How can a small protein grip a surface that mixes greasy side chains with charged ones? This site on a SWIM-type domain-containing protein from Haloferax places methionine, tryptophan and alanines among acidic and basic residues, and covering it means competing with water. All structures and outcomes here are computed, with no experiment behind them.

The target sequence: MSAPQTTTVPETHMDLSARDAKALTEPMKVVECDPGVWNDSEIAVYSEDRRYIVSLPAGYCECEDAHYRNSKCKHQRRVEFALGLRDIPSWANPNAIDDQLLRRLEEREDDE

The starting minibinder, 70 residues long: SNAMAELLEGMKPHMYEMIDEWLGGGKEAEARRIVEENFDEIYRLFEQSDSSEEFIRRLRAFALRKAAAN

Structure prediction before any mutation:
């Protein structure tokens, strides 16, 4: 009669990890044309007055989380959101989202 | 941080729905109660999880324990 009932179906509705949440909520600035970064695949992320070089194609970030855990850190996830490669979940309260991210995304939508 | 907690609050309707389903359906009030009464612990589960799948597994185990203790 119906599809199998499994616990995996609800997981698609909450596909957001703590690192994604940090990427959405923490103050960070994504700078695509940073003067000190000339590699086309590299993007600067400024957080807490520090600059982190991120390359999404390489799965790379200079931060300790990416280095020690060999995993996608909050800076890489922020770049994905900022470039529109991942959507902010529709259920997310905009008041929780970092203003720099929202402003960047609003600027992109204004041109469409 | 407070912003992460606010974001997790936006996830509450989905948590209510999942917990209700795990309890067999028709348990909306109990699902809401579990989330609201235990939000601090649920937030810690979220922070400690390396993936959404891990969080959901921990949340399910947590909610079932709370329902059984009711």
């Amino acid at each position: 009669m119906s599809a199998p009932q499994t616990t995996t179906v609800p997981e698609t509705h909450m596909d957001l990890s703590a690192r994604d949440a940090k990427a959405l909520t923490e103050p960070m600035k994504v700078v695509e044309c940073d003067p000190g970064v000339w590699n086309d695949s590299e993007i600067a992320v400024y957080s807490e007055d520090r600059r982190y070089i991120v390359s999404l194609p390489a799965g790379y970030c200079e931060c300790e989380d990416a280095h020690y855990r060999n995993s996608k850190c909050k800076h890489q996830r922020r770049v994905e959101f900022a470039l529109g490669l991942r959507d902010i979940p529709s259920w997310a309260n905009p008041n929780a989202i970092d203003d720099q991210l929202l402003r960047r995304l609003e600027e992109r939508e204004d041109d469409e | 941080s407070n912003a992460m907690a606010e974001l997790l609050e936006g996830m509450k309707p989905h948590m209510y729905e999942m917990i209700d389903e795990w309890l067999g359906g028709g348990k909306e009030a109990e699902a809401r109660r579990i989330v609201e009464e235990n939000f601090d612990e649920i937030y810690r589960l979220f922070e400690q999880s390396d993936s959404s799948e891990e969080f959901i597994r921990r949340l399910r185990a947590f909610a079932l324990r709370k329902a059984a203790a009711n």

Initially, the binder's first helix lies across target M14, A21, T25 and W91, its second meets target S17, A18 and A21, and its third reaches target E11, M14 and D15. Each candidate makes replacements in the parent, the best binder so far.

## Candidate 1

What's the verdict on D50L/F55M? Unfavorable: predicted binding is much weaker. Binder loop residue D50 pairs with target R19, while F55 in helix 3 rests against target M14. Leucine cannot keep that salt bridge and methionine lacks the ring, but without a reliable bound model, neither can be singled out.

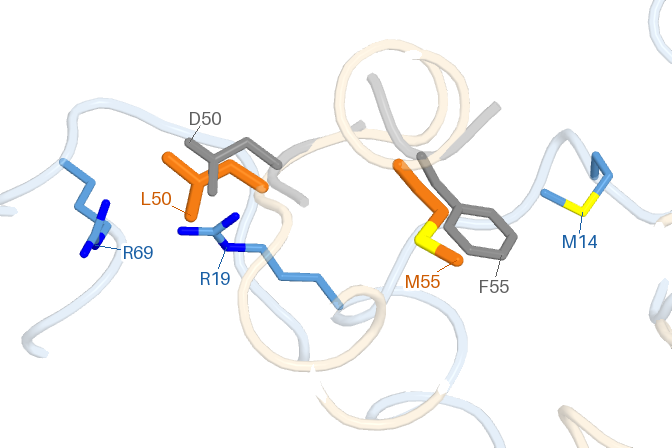
D50L/F55M near target M14, R19 and R69, with old side chains gray, new ones orange and target residues blue. Here and below, any dashes link polar atoms that lie close in one sampled model; a bond that most other predictions lack is treated as absent in the text.

## Candidate 2

Does S52Q make the binder stick better? No, predicted binding worsens. At the start of helix 3, serine hydrogen-bonds to target D15. Glutamine bonds instead to the backbone of target M14 and L16, suggesting that longer reach is a poor trade for serine's compact fit.

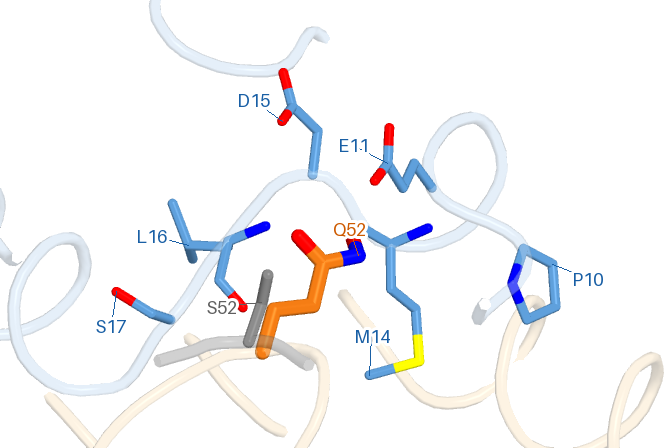
S52Q beside target M14, D15 and L16.

## Candidate 3

Would S49R/S51P help or hurt? It hurts, in the prediction. Binder R49 gains a backbone hydrogen bond with target A18, position 51 still only grazes target S17, and binder D50 now bonds to that serine. These gains don't explain the decline, though proline may strain the loop.

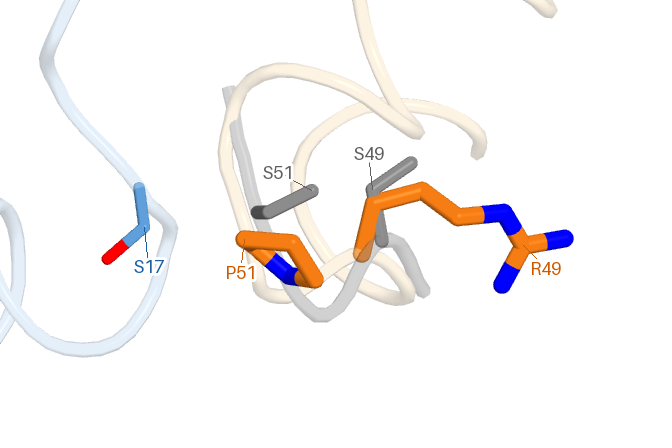
S49R/S51P near target S17.

## Candidate 4

Does F46Y/E47S make a better binder? No, it is predicted to be worse. In helix 2, F46 covers target S17, A18 and A21. Tyrosine keeps those contacts and bonds to the backbone of target L16 and S17, while binder position 47 stays peripheral. Burying the hydroxyl may cost more than its bonds repay, or serine may weaken the helix.

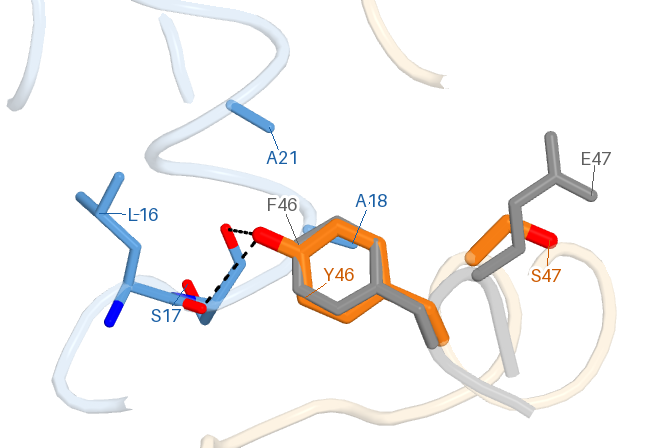
F46Y/E47S with target L16, S17, A18 and A21.

## Candidate 5

How does E21N/F46M fare? Unfavorably, with weaker computed binding. Methionine misses target A21, which the phenyl ring reaches. In helix 1, N21 loses glutamate's faint touch on target P10, and binder M18 leaves that proline too. Either replacement could be loosening the fit.

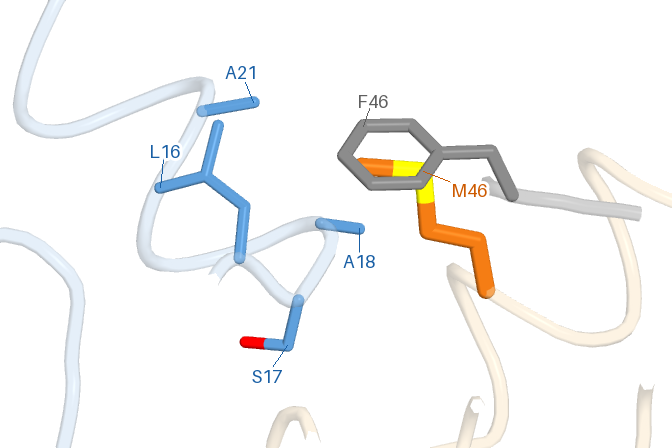
F46M beside target S17, A18 and A21.

## Candidate 6

Does F46E/I56A tighten the grip? No, predicted binding is far worse, with no dependable bound arrangement. Glutamate brings charge to the target's A18 and A21 patch, and alanine shortens the helix 3 side chain lying against target E11 and M14. Both plausibly sacrifice nonpolar contact.

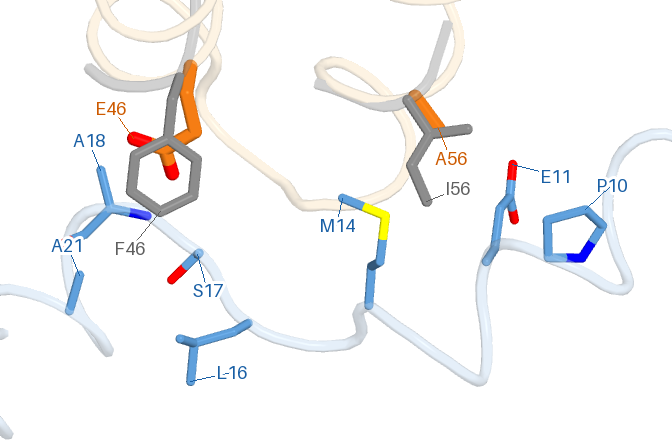
F46E/I56A laid onto the parent's pose, near target E11, M14, A18 and A21.

## Candidate 7

Would R60E help or hurt? Neither, really, by the prediction. Neither side chain at this helix 3 position steadily contacts the target, which may explain why reversing the charge is tolerated. The starting design remains the parent.

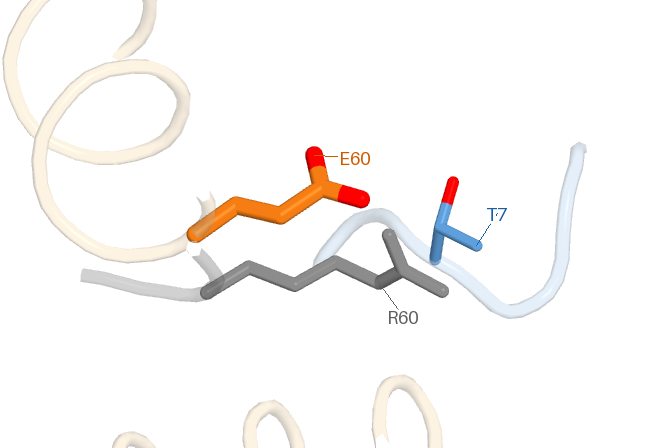
R60E with target T7.

## Candidate 8

What's the verdict on Y43F/I56K? Favorable: predicted binding is stronger. Lysine keeps isoleucine's contact with target M14 and adds a salt bridge to target D15, as suits a hydrocarbon stem with a charged tip. Binder position 43, in helix 2, stays off the interface, so lysine is the likelier contributor, though it isn't tested alone. Both replacements carry forward.

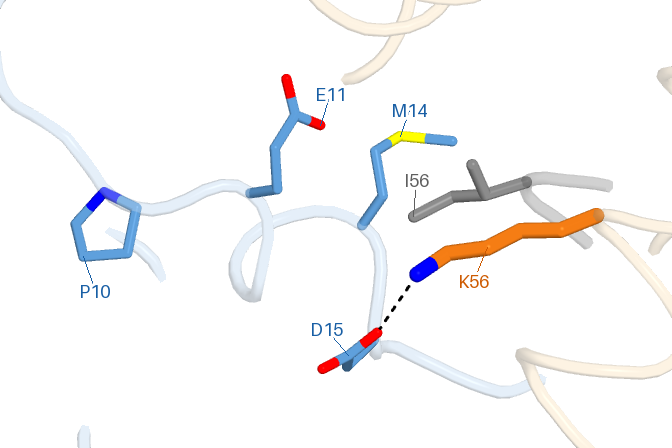
I56K among target E11, M14 and D15.

## Candidate 9

Does E6K/H14F make the binder stick better? Yes, modelled binding improves. In helix 1, phenylalanine keeps histidine's contacts with target M14 and W91 and also meets target H13. Lysine gives up glutamate's hydrogen bond to target N93. The greasier ring plausibly suits its nonpolar neighbors, but the effects aren't separated, and both replacements join the parent.

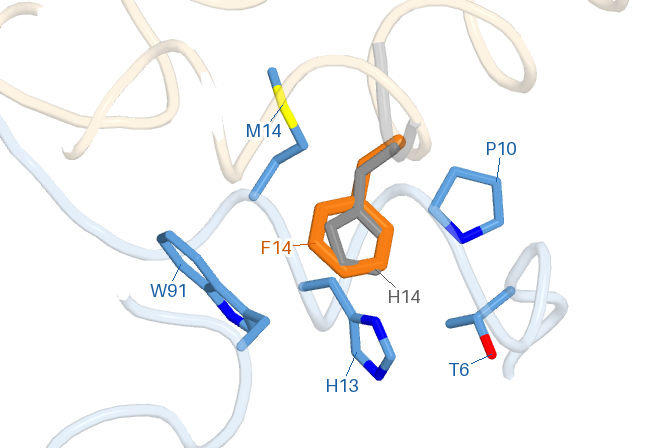
H14F beside target H13, M14 and W91.

## Candidate 10

Would E21Q help or hurt? It helps predicted binding and is kept. Glutamate in helix 1 has no lasting target contact and glutamine merely brushes target P10, though binder M18 now reaches target E11. Removing negative charge near this acidic stretch may be the benefit.

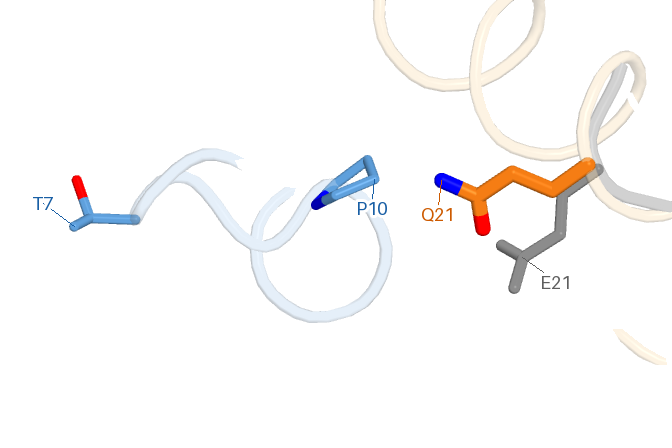
E21Q near target T7 and P10.

## Candidate 11

How does S51Y/S52Y fare? Very unfavorably: predicted binding drops sharply, leaving no trustworthy complex. Binder S51 skims target S17, and binder S52 sits against target D15. Bulky rings probably crowd this turn into helix 3.

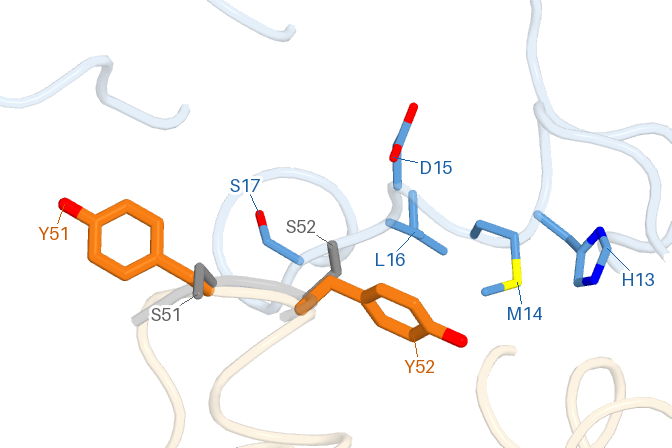
S51Y/S52Y near target D15, L16 and S17.

## Candidate 12

Does M18E/F55M strengthen the hold? No, computed binding weakens. Binder M18 spans target P10, E11 and M14, whereas glutamate scarcely reaches M14 and brings like charge toward E11. Binder M55 also loses the ring's contact with target M14, so uncovering that methionine is a likely cost.

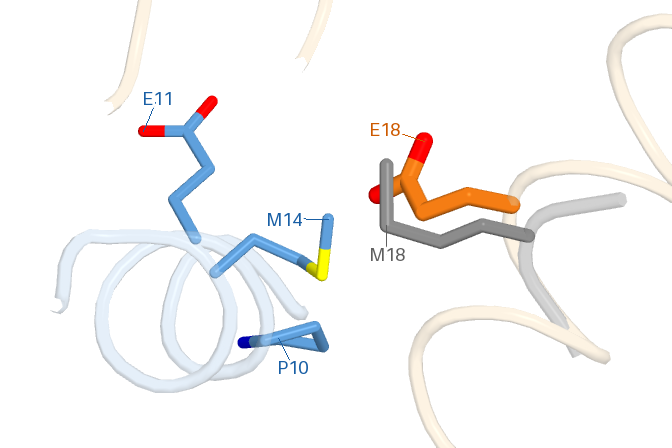
M18E beside target P10, E11 and M14.

## Candidate 13

Would M4S/S52Y help or hurt? It hurts predicted binding badly, and no convincing placement emerges. Serine is too short to replace binder M4, in helix 1, against target A21, K22 and T25. Tyrosine again puts bulk beside target D15, making it a suspect without isolating it.

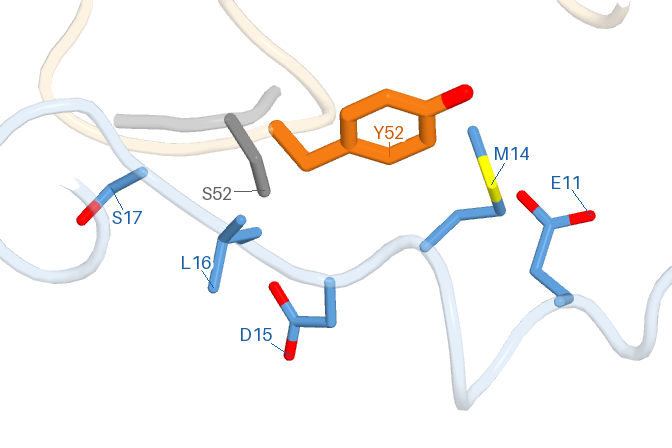
S52Y near target M14, D15 and L16.

## Candidate 14

Does F46M/K56F make a better binder? No, the prediction is far worse, with the bound geometry uncertain. Methionine removes the ring covering target A21, and phenylalanine cannot reproduce lysine's salt bridge to target D15 or its hydrogen bond to the backbone of target E11. The losses may compound.

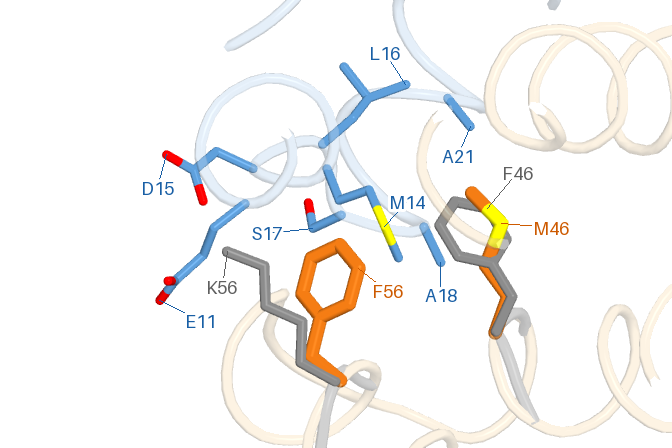
F46M/K56F laid onto the parent's pose, near target E11, D15, A18 and A21.

## Candidate 15

What's the verdict on L7P/F46Y? Unfavorable: expected binding is much weaker, with no reliable docking. Binder L7 nestles among target L16, A21, L24, T25, W91, A92 and A96. Proline would fill that pocket poorly and could kink helix 1, although tyrosine may contribute too.

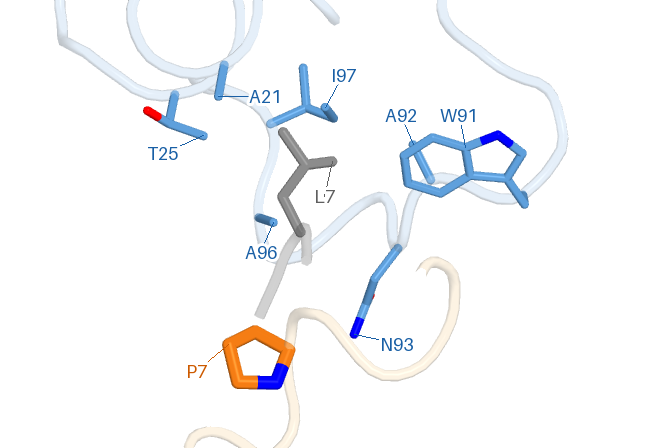
L7P laid onto the parent's pose, among target A21, T25, W91 and A96.

## Candidate 16

Does F14A/M18W make the binder stick better? No, predicted binding declines. Alanine retains contact with target M14 but loses the ring's reach to target P10, H13 and W91. Tryptophan, despite its size, only grazes target M14, and binder M15 and F55 lose that residue too. Bulk apparently cannot simply move along the helix.

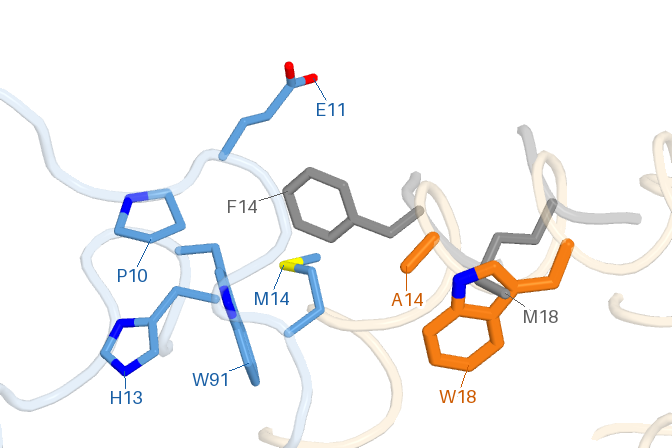
F14A/M18W with target P10, H13, M14 and W91.

## Candidate 17

Would K6L help or hurt? Neither: computed binding is about the same, and the parent keeps lysine. Leucine extends contact from target A96 to N93 and N95, while binder L7 loses target T25. Extra hydrocarbon seems to earn little on this polar rim.

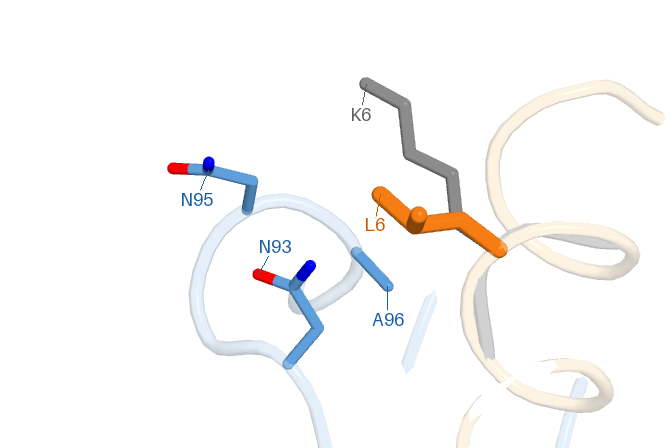
K6L beside target N93, N95 and A96.

## Candidate 18

Does E17Q/K56D make a better binder? No, it is predicted to be far worse. In helix 1, glutamine preserves glutamate's contact with target P10. Aspartate, however, loses lysine's hold on target E11, M14 and D15 and only skims target T12. A short acid facing other acids is the likelier culprit.

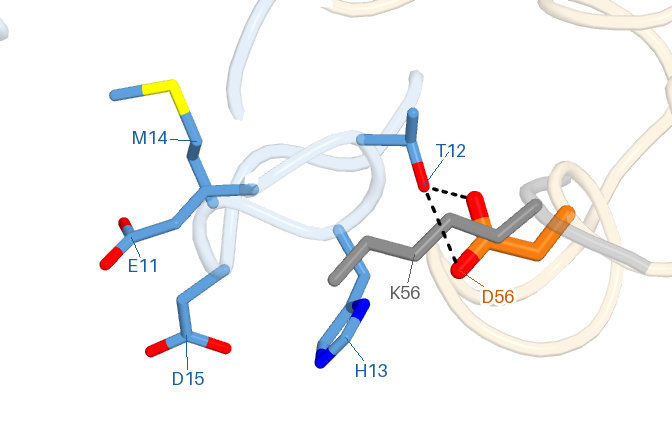
K56D near target E11, T12, M14 and D15.

## The resulting design

The best design is candidate 10, which carries E6K/H14F/E21Q/Y43F/I56K. It is predicted to bind far better than the start, through a confidently modelled interface.

Its sequence: SNAMAKLLEGMKPFMYEMIDQWLGGGKEAEARRIVEENFDEIFRLFEQSDSSEEFKRRLRAFALRKAAAN

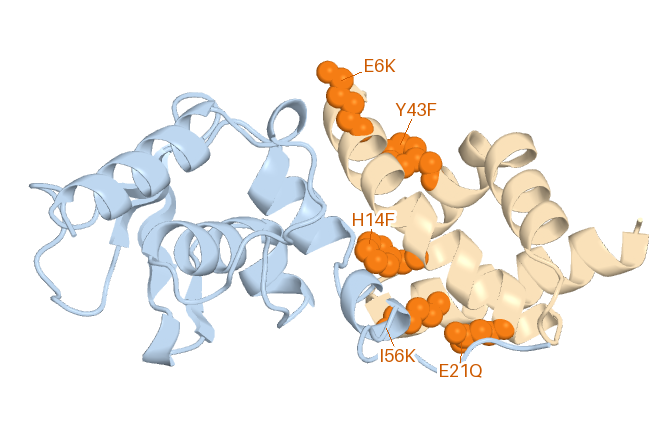
The final complex, with the target pale blue, the binder pale orange and side chains changed from the start as orange spheres.

The predictions favor a nonpolar binder face: L7 in the pocket by target A21 and W91, M4 beside it, and M11, F14, M15, M18 and F55 around target M14. At binder position 46, they favor phenylalanine over target S17, A18 and A21. Most of these preferences are inferred from contacts and paired replacements.

Around that face, they favor lysine at binder position 56 beside target E11 and D15, compact serine at 52, and neutral glutamine at 21, while positions 6 and 60 tolerate some change. They argue against bulk at 52, proline at 7, acids at 18, 46 or 56, and shrinking the side chains that cover the target's greasy patches.